User: The target is the U6 snRNA-associated Sm-like protein LSm6 from Allomyces macrogynus: MSSTSAISAPAAPATAPRKSPAEFVTTTIGSHVVVKLHSGIEYHGRLTCLDGYMNIVLEDTHEVADGRVTNKYGDAFVRGNNVLYIAKSSP

The starting binder is a nanobody: QVQLVESGGGSVQAGGSLRLSCVASGDISSIYIMGWFRQAPGKEREGVAALITRDGRTYYADSVKGRFTVSLDNAKNTVYLQMNSLKPEDTALYYCAASSEGILGILGPPGYDYWGQGTQVTVSA

A model of the two together, with the target as the first chain:
Amino acid sequence: MSSTSAISAPAAPATAPRKSPAEFVTTTIGSHVVVKLHSGIEYHGRLTCLDGYMNIVLEDTHEVADGRVTNKYGDAFVRGNNVLYIAKSSP
Amino acid sequence: QVQLVESGGGSVQAGGSLRLSCVASGDISSIYIMGWFRQAPGKEREGVAALITRDGRTYYADSVKGRFTVSLDNAKNTVYLQMNSLKPEDTALYYCAASSEGILGILGPPGYDYWGQGTQVTVSA
Repeated sequence: MSSTSAISAPAAPATAPRKSPAEFVTTTIGSHVVVKLHSGIEYHGRLTCLDGYMNIVLEDTHEVADGRVTNKYGDAFVRGNNVLYIAKSSP
Repeated sequence: QVQLVESGGGSVQAGGSLRLSCVASGDISSIYIMGWFRQAPGKEREGVAALITRDGRTYYADSVKGRFTVSLDNAKNTVYLQMNSLKPEDTALYYCAASSEGILGILGPPGYDYWGQGTQVTVSA
């Protein structure tokens, strides 16, 4: 009955098998992830923040280069322009 | 080119408070994180508090949580460190720092590419 605003325009995002970028962020915050950089370096940690510019904060973070852990950080910031992808991982 | 100027250091008795200020000037649009670091004689420089400039999220060393608060006044390009319940262990030279780099440990000194000259905080027992 009520007129549907632009908010309802993305009714297709209710499709369960497919996630929008916003749904990926929402369901991934708090999970352990791998952040792969264009350089090939990986950061492994718990995702605590991901913004619309792909800036990332991780906790309990370690850096992996060439298959080896090369550094450990507490909270780490990764600017989005360096990121190739983010994927959930097992703890 | 970013320049950072700290102020507000001084001497205070344990239990007292101080507020440090850091004014940023120059090409500050490239700065993603600002933070406070400290170095006591004979010790390595350590992160105290940091703030992500875009969204205001803050991070603190465990030793200062609940006592120190970092904040940013965007209109004045000034970051503050409110230090309450000061202890003699807080005695150190305090540095303001900023990062334009895209990858860093938030409280780790290596990721910060701009530094102030420091302001001394002395807390007597």

Where does it sit?

Advisor: Its CDR loops are modelled against target strands that include Y43, C49 to D51, N55 to V57 and Y73 to V78, with Y53, R79 and N82 nearby. Numbering runs sequentially along each chain, without an antibody scheme. All structures and outcomes here are computed predictions, not laboratory measurements.

User: The first step is Y59R in CDR2, where the tyrosine rests on target V57 and D75. Does it damage binding?

Advisor: It does; predicted binding suffers, and no reliable pose emerges. Arginine might pair with D75, but the ring probably suits the hydrophobic V57 better. The starting design remains the baseline, the best so far.

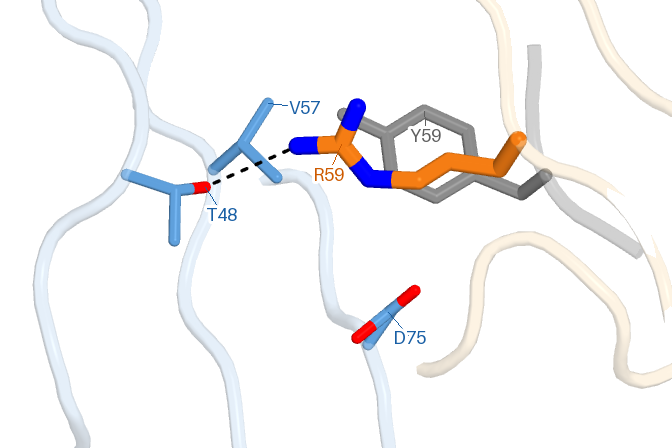
Y59R near target T48, V57 and D75, with the old side chain gray, the new one orange and target residues blue. Dashes in these pictures mark polar contacts in a single prediction; only those that persist from model to model count as bonds in the text.

User: CDR3's I106 packs on target D75, A76 and F77, and hydrogen-bonds backbone to backbone with D75. Is I106R a better binder than the baseline?

Advisor: No, it is predicted to be poorer, and its placement is uncertain. A long, charged side chain likely fits badly against A76 and F77.

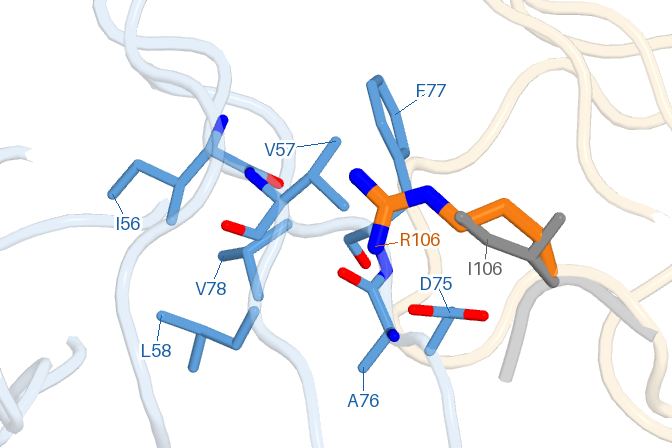
I106R overlaid on the baseline pose, near target V57, D75, A76 and F77.

User: Also in CDR3, L104 lies against target F77 and pairs with its backbone. Does L104N make the binder less sticky?

Advisor: Yes, less sticky in the prediction, with no dependable pose. Asparagine could form the same backbone bond, so the likely trouble is a polar side chain beside an aromatic ring.

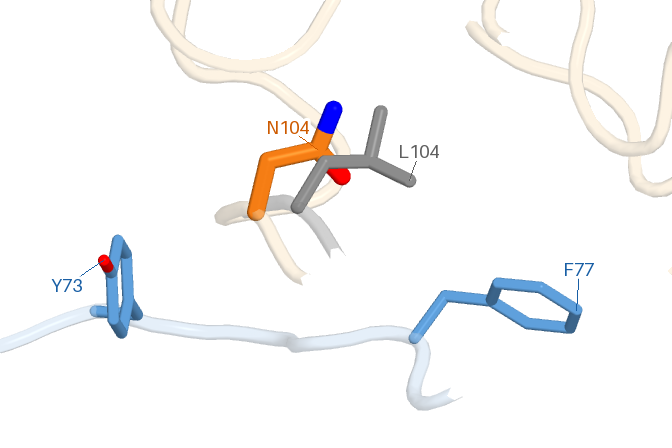
L104N beside target Y73 and F77.

User: Next come I33P, I103V and G105K together. CDR1's I33 touches target F77, I103 meets target L37, Y43 and N82, and G105 grazes target Y73, D75 and A76. Better binder or worse?

Advisor: A better one, as modelled, and all three enter the baseline. P33 retains the F77 contact, V103 settles against target Y43, Y73 and V78, and K105 lies on Y73. Engaging that tyrosine may help, though this step cannot apportion the credit.

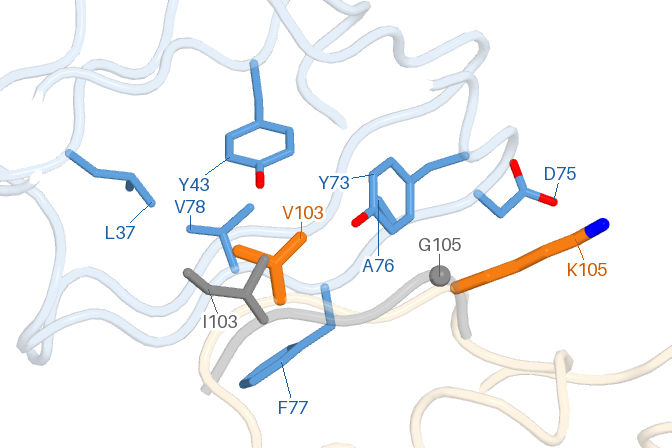
I103V and G105K among target L37, Y43, Y73 and V78.

User: Now P33L, K105Y and I106K. P33 touches target F77, K105 target Y73, and I106 target V57 and D75 to F77. Stronger or weaker?

Advisor: Much weaker by prediction, with no trustworthy pose. A charge at 106 is a suspect, echoing I106R, but the other substitutions could contribute.

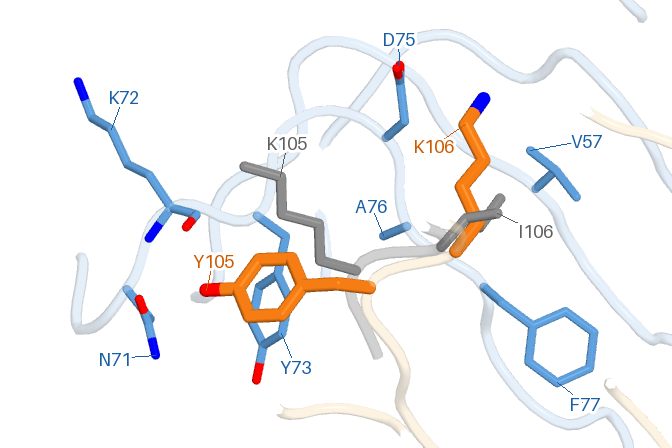
I106K and K105Y overlaid on the baseline pose, near target V57, Y73, D75 and F77.

User: Do S30D, P33R and G102S damage binding? CDR1's S30 brushes target R79, P33 sits on target F77, and CDR3's G102 pairs with R79's backbone.

Advisor: They do; computed binding suffers badly, and the binder cannot be placed with confidence. Arginine may be unwelcome beside F77, but no single substitution can be blamed.

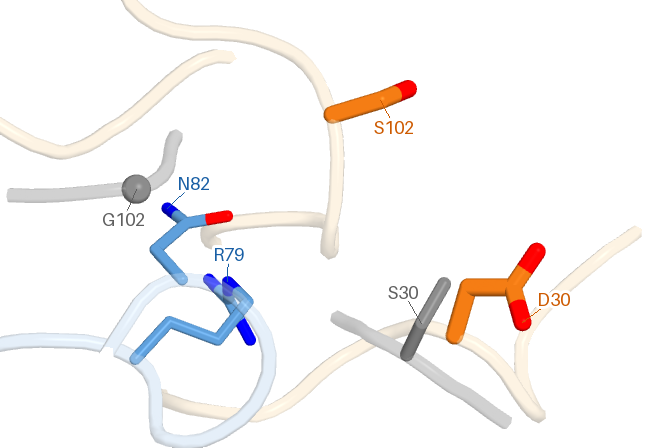
G102S and S30D overlaid on the baseline pose, beside target R79 and N82.

User: CDR1's Y32 packs on target N55, F77 and R79, with a backbone hydrogen bond to R79. Y59 now just skims target D75, and CDR3's S99 skims R79. Does Y32K with Y59S and S99A beat the baseline?

Advisor: No, it is expected to bind far more poorly, and no convincing pose appears. Removing two aromatic rings and putting a positive charge near R79 are plausible, unseparated causes.

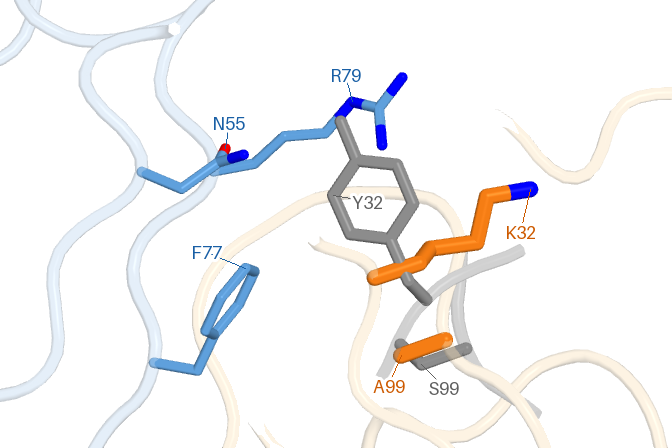
Y32K and S99A near target N55, F77 and R79.

User: The binder's D55, in CDR2, lies close to the similarly charged target D51. Is D55Q less sticky?

Advisor: No, it is predicted to be stickier, and joins the baseline. Q55 packs on target C49 and hydrogen-bonds to D51 and the backbone of target N55. The binder's S100 also gains a backbone hydrogen bond to target R79. A neutral amide probably replaces repulsion with attraction.

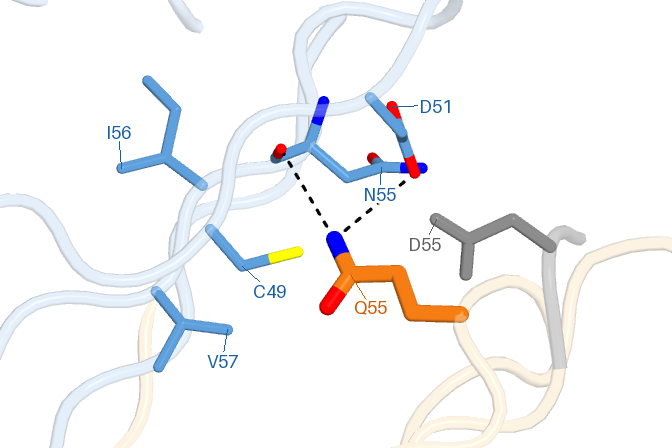
D55Q among target C49, D51, N55 and V57.

User: CDR2's I52 leans on target F77. Does I52V make a better or a worse binder?

Advisor: Neither; it stays comparable in the model, so I52 is kept. Valine only grazes target V57 and F77, and the binder's Y32, R54 and Q55 stop packing on target R79, Y53 and C49, respectively. The contacts don't explain why this costs so little.

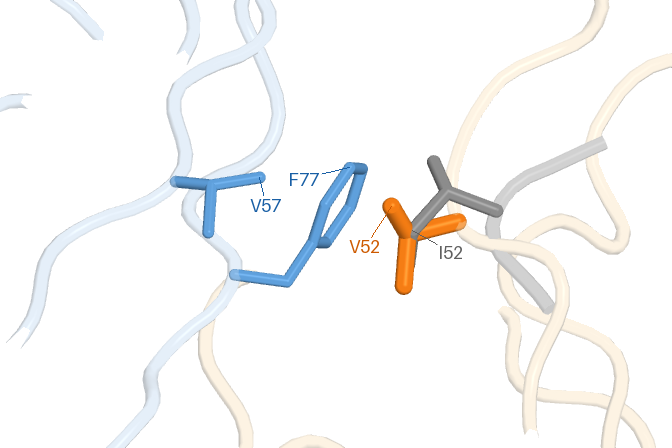
I52V beside target V57 and F77.

User: CDR2's R54 packs against target Y53 and hydrogen-bonds to it. With R54G, is binding stronger or weaker?

Advisor: Neither; the predictions are about equal, and R54 stays. Glycine makes no lasting target contact, suggesting that the Y53 interaction adds little.

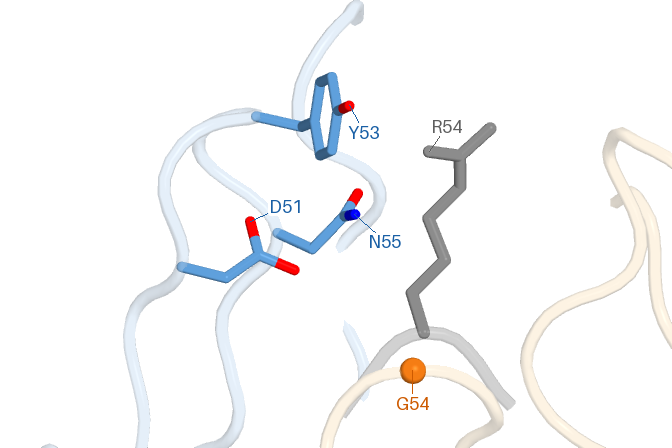
R54G near target D51, Y53 and N55.

User: Y32 rests on target N55, F77 and R79, CDR2's R57 on target C49, and Y59 on target D75. Do Y32D, R57W and Y59I together harm binding?

Advisor: They do; predicted binding falls sharply. W57 spreads over target C49, L50 and V57, but D32 has only a backbone bond to R79, and I59 hardly reaches D75. Elsewhere in the binder, S30 loses its backbone bond to R79, R54 and Q55 lose packing, and R54 approaches R79's like charge. Together, these costs apparently outweigh tryptophan's added contacts.

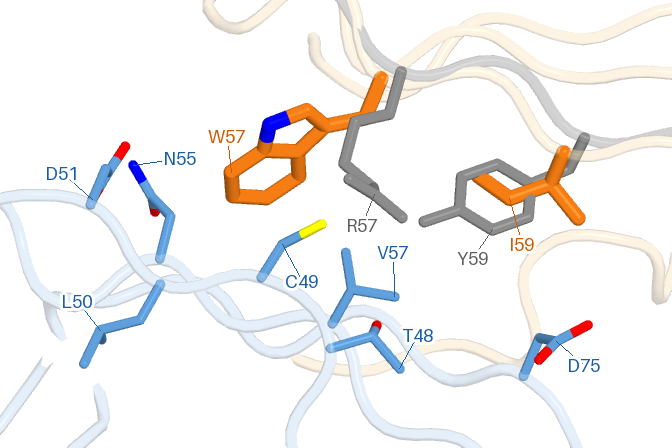
R57W and Y59I near target C49, L50, V57 and D75.

User: Take Y32W, E101D and G102A. Y32 covers target N55, F77 and R79, while the backbones of CDR3's E101 and G102 bond to R79. Is this version better?

Advisor: No, the two are modelled on par, so the baseline stands. All three new residues bond to R79 through their backbones, and A102 adds contact with target N82. W32 loses the tyrosine's packing, and the binder's S30, R54 and Q55 also shed contacts. Backbone bonds can survive side-chain changes, which may explain the tolerance.

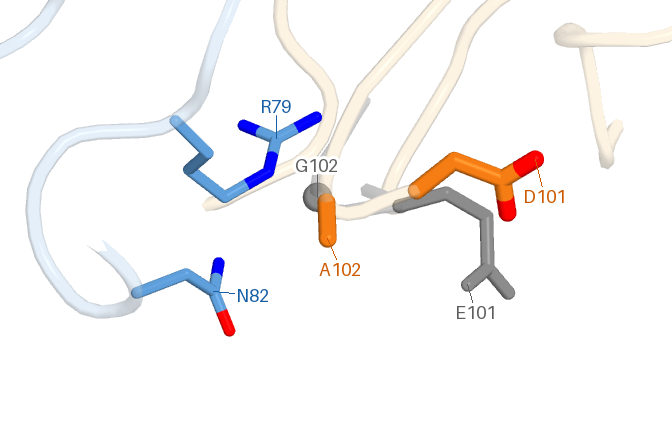
G102A and E101D beside target R79 and N82.

User: V103 nestles against target Y43, Y73 and V78. Does V103I make the binder less sticky?

Advisor: Yes, less sticky as computed. Isoleucine returns to target L37, Y43 and N82, giving up Y73 and V78. This reversal isolates a benefit of valine, whose smaller size probably fits that hollow.

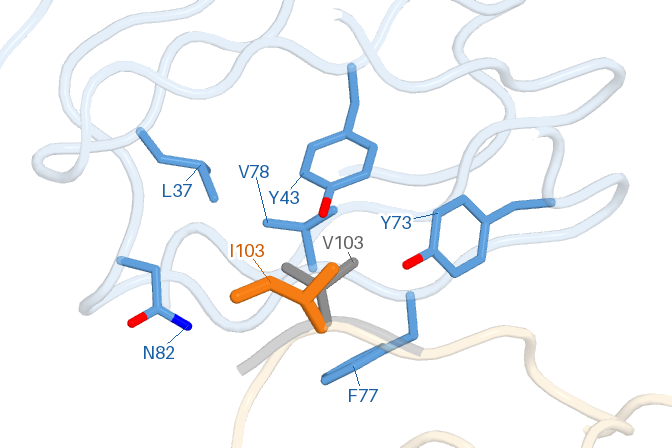
V103I among target L37, Y43, Y73, V78 and N82.

User: The binder's Q55 touches target C49 and bonds to target D51 and N55. Does Q55N give a better or a worse binder?

Advisor: A worse one, by prediction. Asparagine scarcely touches C49 and loses both hydrogen bonds. It is one methylene shorter, so reach appears to matter as well as neutrality.

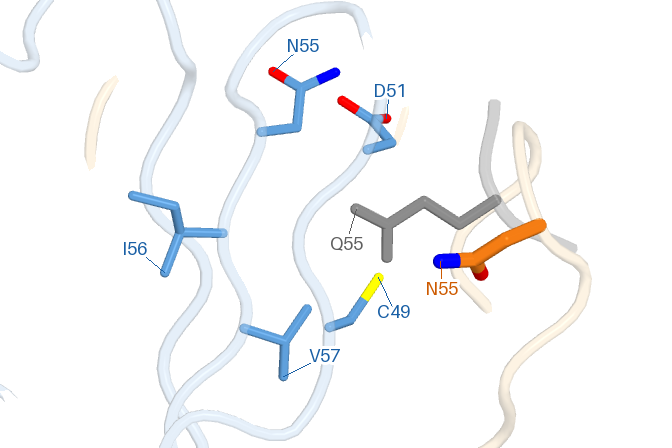
Q55N near target C49, D51 and N55.

User: V103Y replaces the valine lying against target Y43, Y73 and V78. Stronger or weaker?

Advisor: Far weaker in the model. Y103 contacts target L37, Y43 and V78, and the binder's G102 gains a backbone bond to target N82, but Y73 contact is lost and L104 stops packing on target F77. The bulky ring likely displaces the loop.

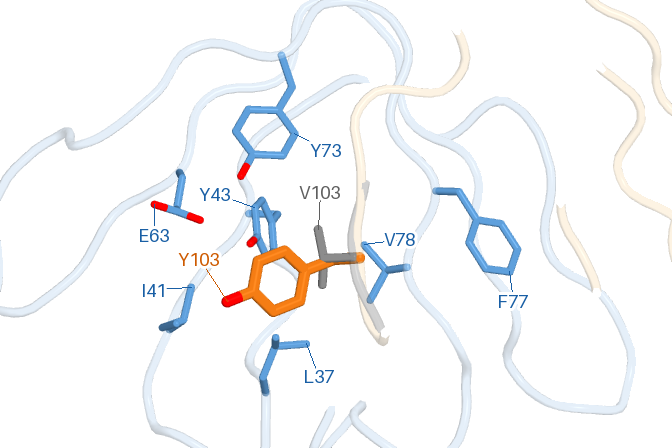
V103Y among target L37, Y43, Y73 and V78.

User: L104 packs on target F77 and bonds to its backbone. Does L104I damage binding?

Advisor: It doesn't; predicted binding improves, and I104 is kept. The backbone bond persists while the packing on F77 drops away, so contacts don't explain the gain. Isoleucine stays hydrophobic, unlike asparagine, and its beta-branching may favor an extended backbone.

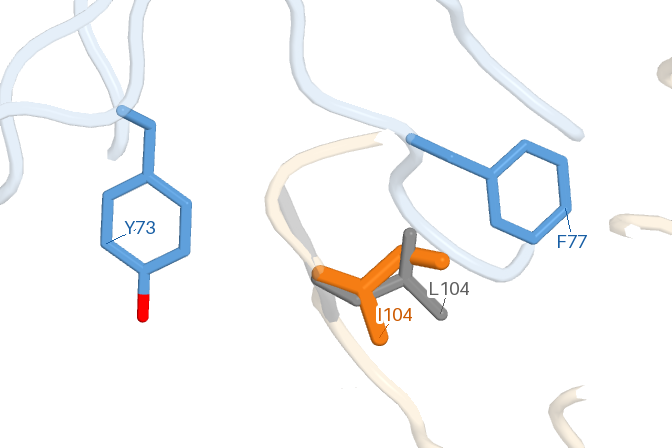
L104I beside target Y73 and F77.

User: Which design is best overall, and what does this target want?

Advisor: The best carries I33P, D55Q, I103V, L104I and G105K. It has a confidently modelled interface and is predicted to bind far better than the start: QVQLVESGGGSVQAGGSLRLSCVASGDISSIYPMGWFRQAPGKEREGVAALITRQGRTYYADSVKGRFTVSLDNAKNTVYLQMNSLKPEDTALYYCAASSEGVIKILGPPGYDYWGQGTQVTVSA

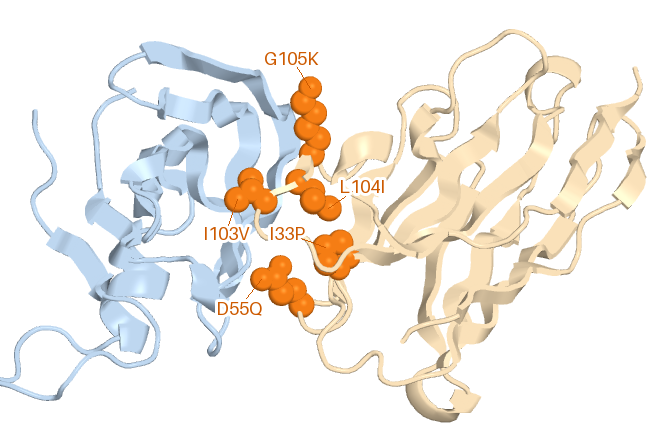
The final complex, with the target pale blue, the binder pale orange and side chains that differ from the start as orange spheres.

The predictions favor a CDR3 whose residues 102, 104 and 106 pair with the backbones of target R79, F77 and D75, while neighboring binder backbones also hold R79. They favor a small valine at 103 against target Y43, Y73 and V78, and hydrophobic isoleucines at 104 and 106. In CDR2, they prefer glutamine at 55, neutral and long enough to bond with target D51 and N55, and tyrosine over arginine at 59.

The binder's Y32, P33 and I52 surround target F77, and K105 covers target Y73, although P33 and K105 are never tested alone. Binder position 54 looks tolerant, as does valine at 52.

The predictions argue against bulk at 103, a polar side chain at 104, positive charge at 106, and an acid or shorter amide at 55. Charge at 32 or 33 also looks risky, though that evidence comes only from combined substitutions.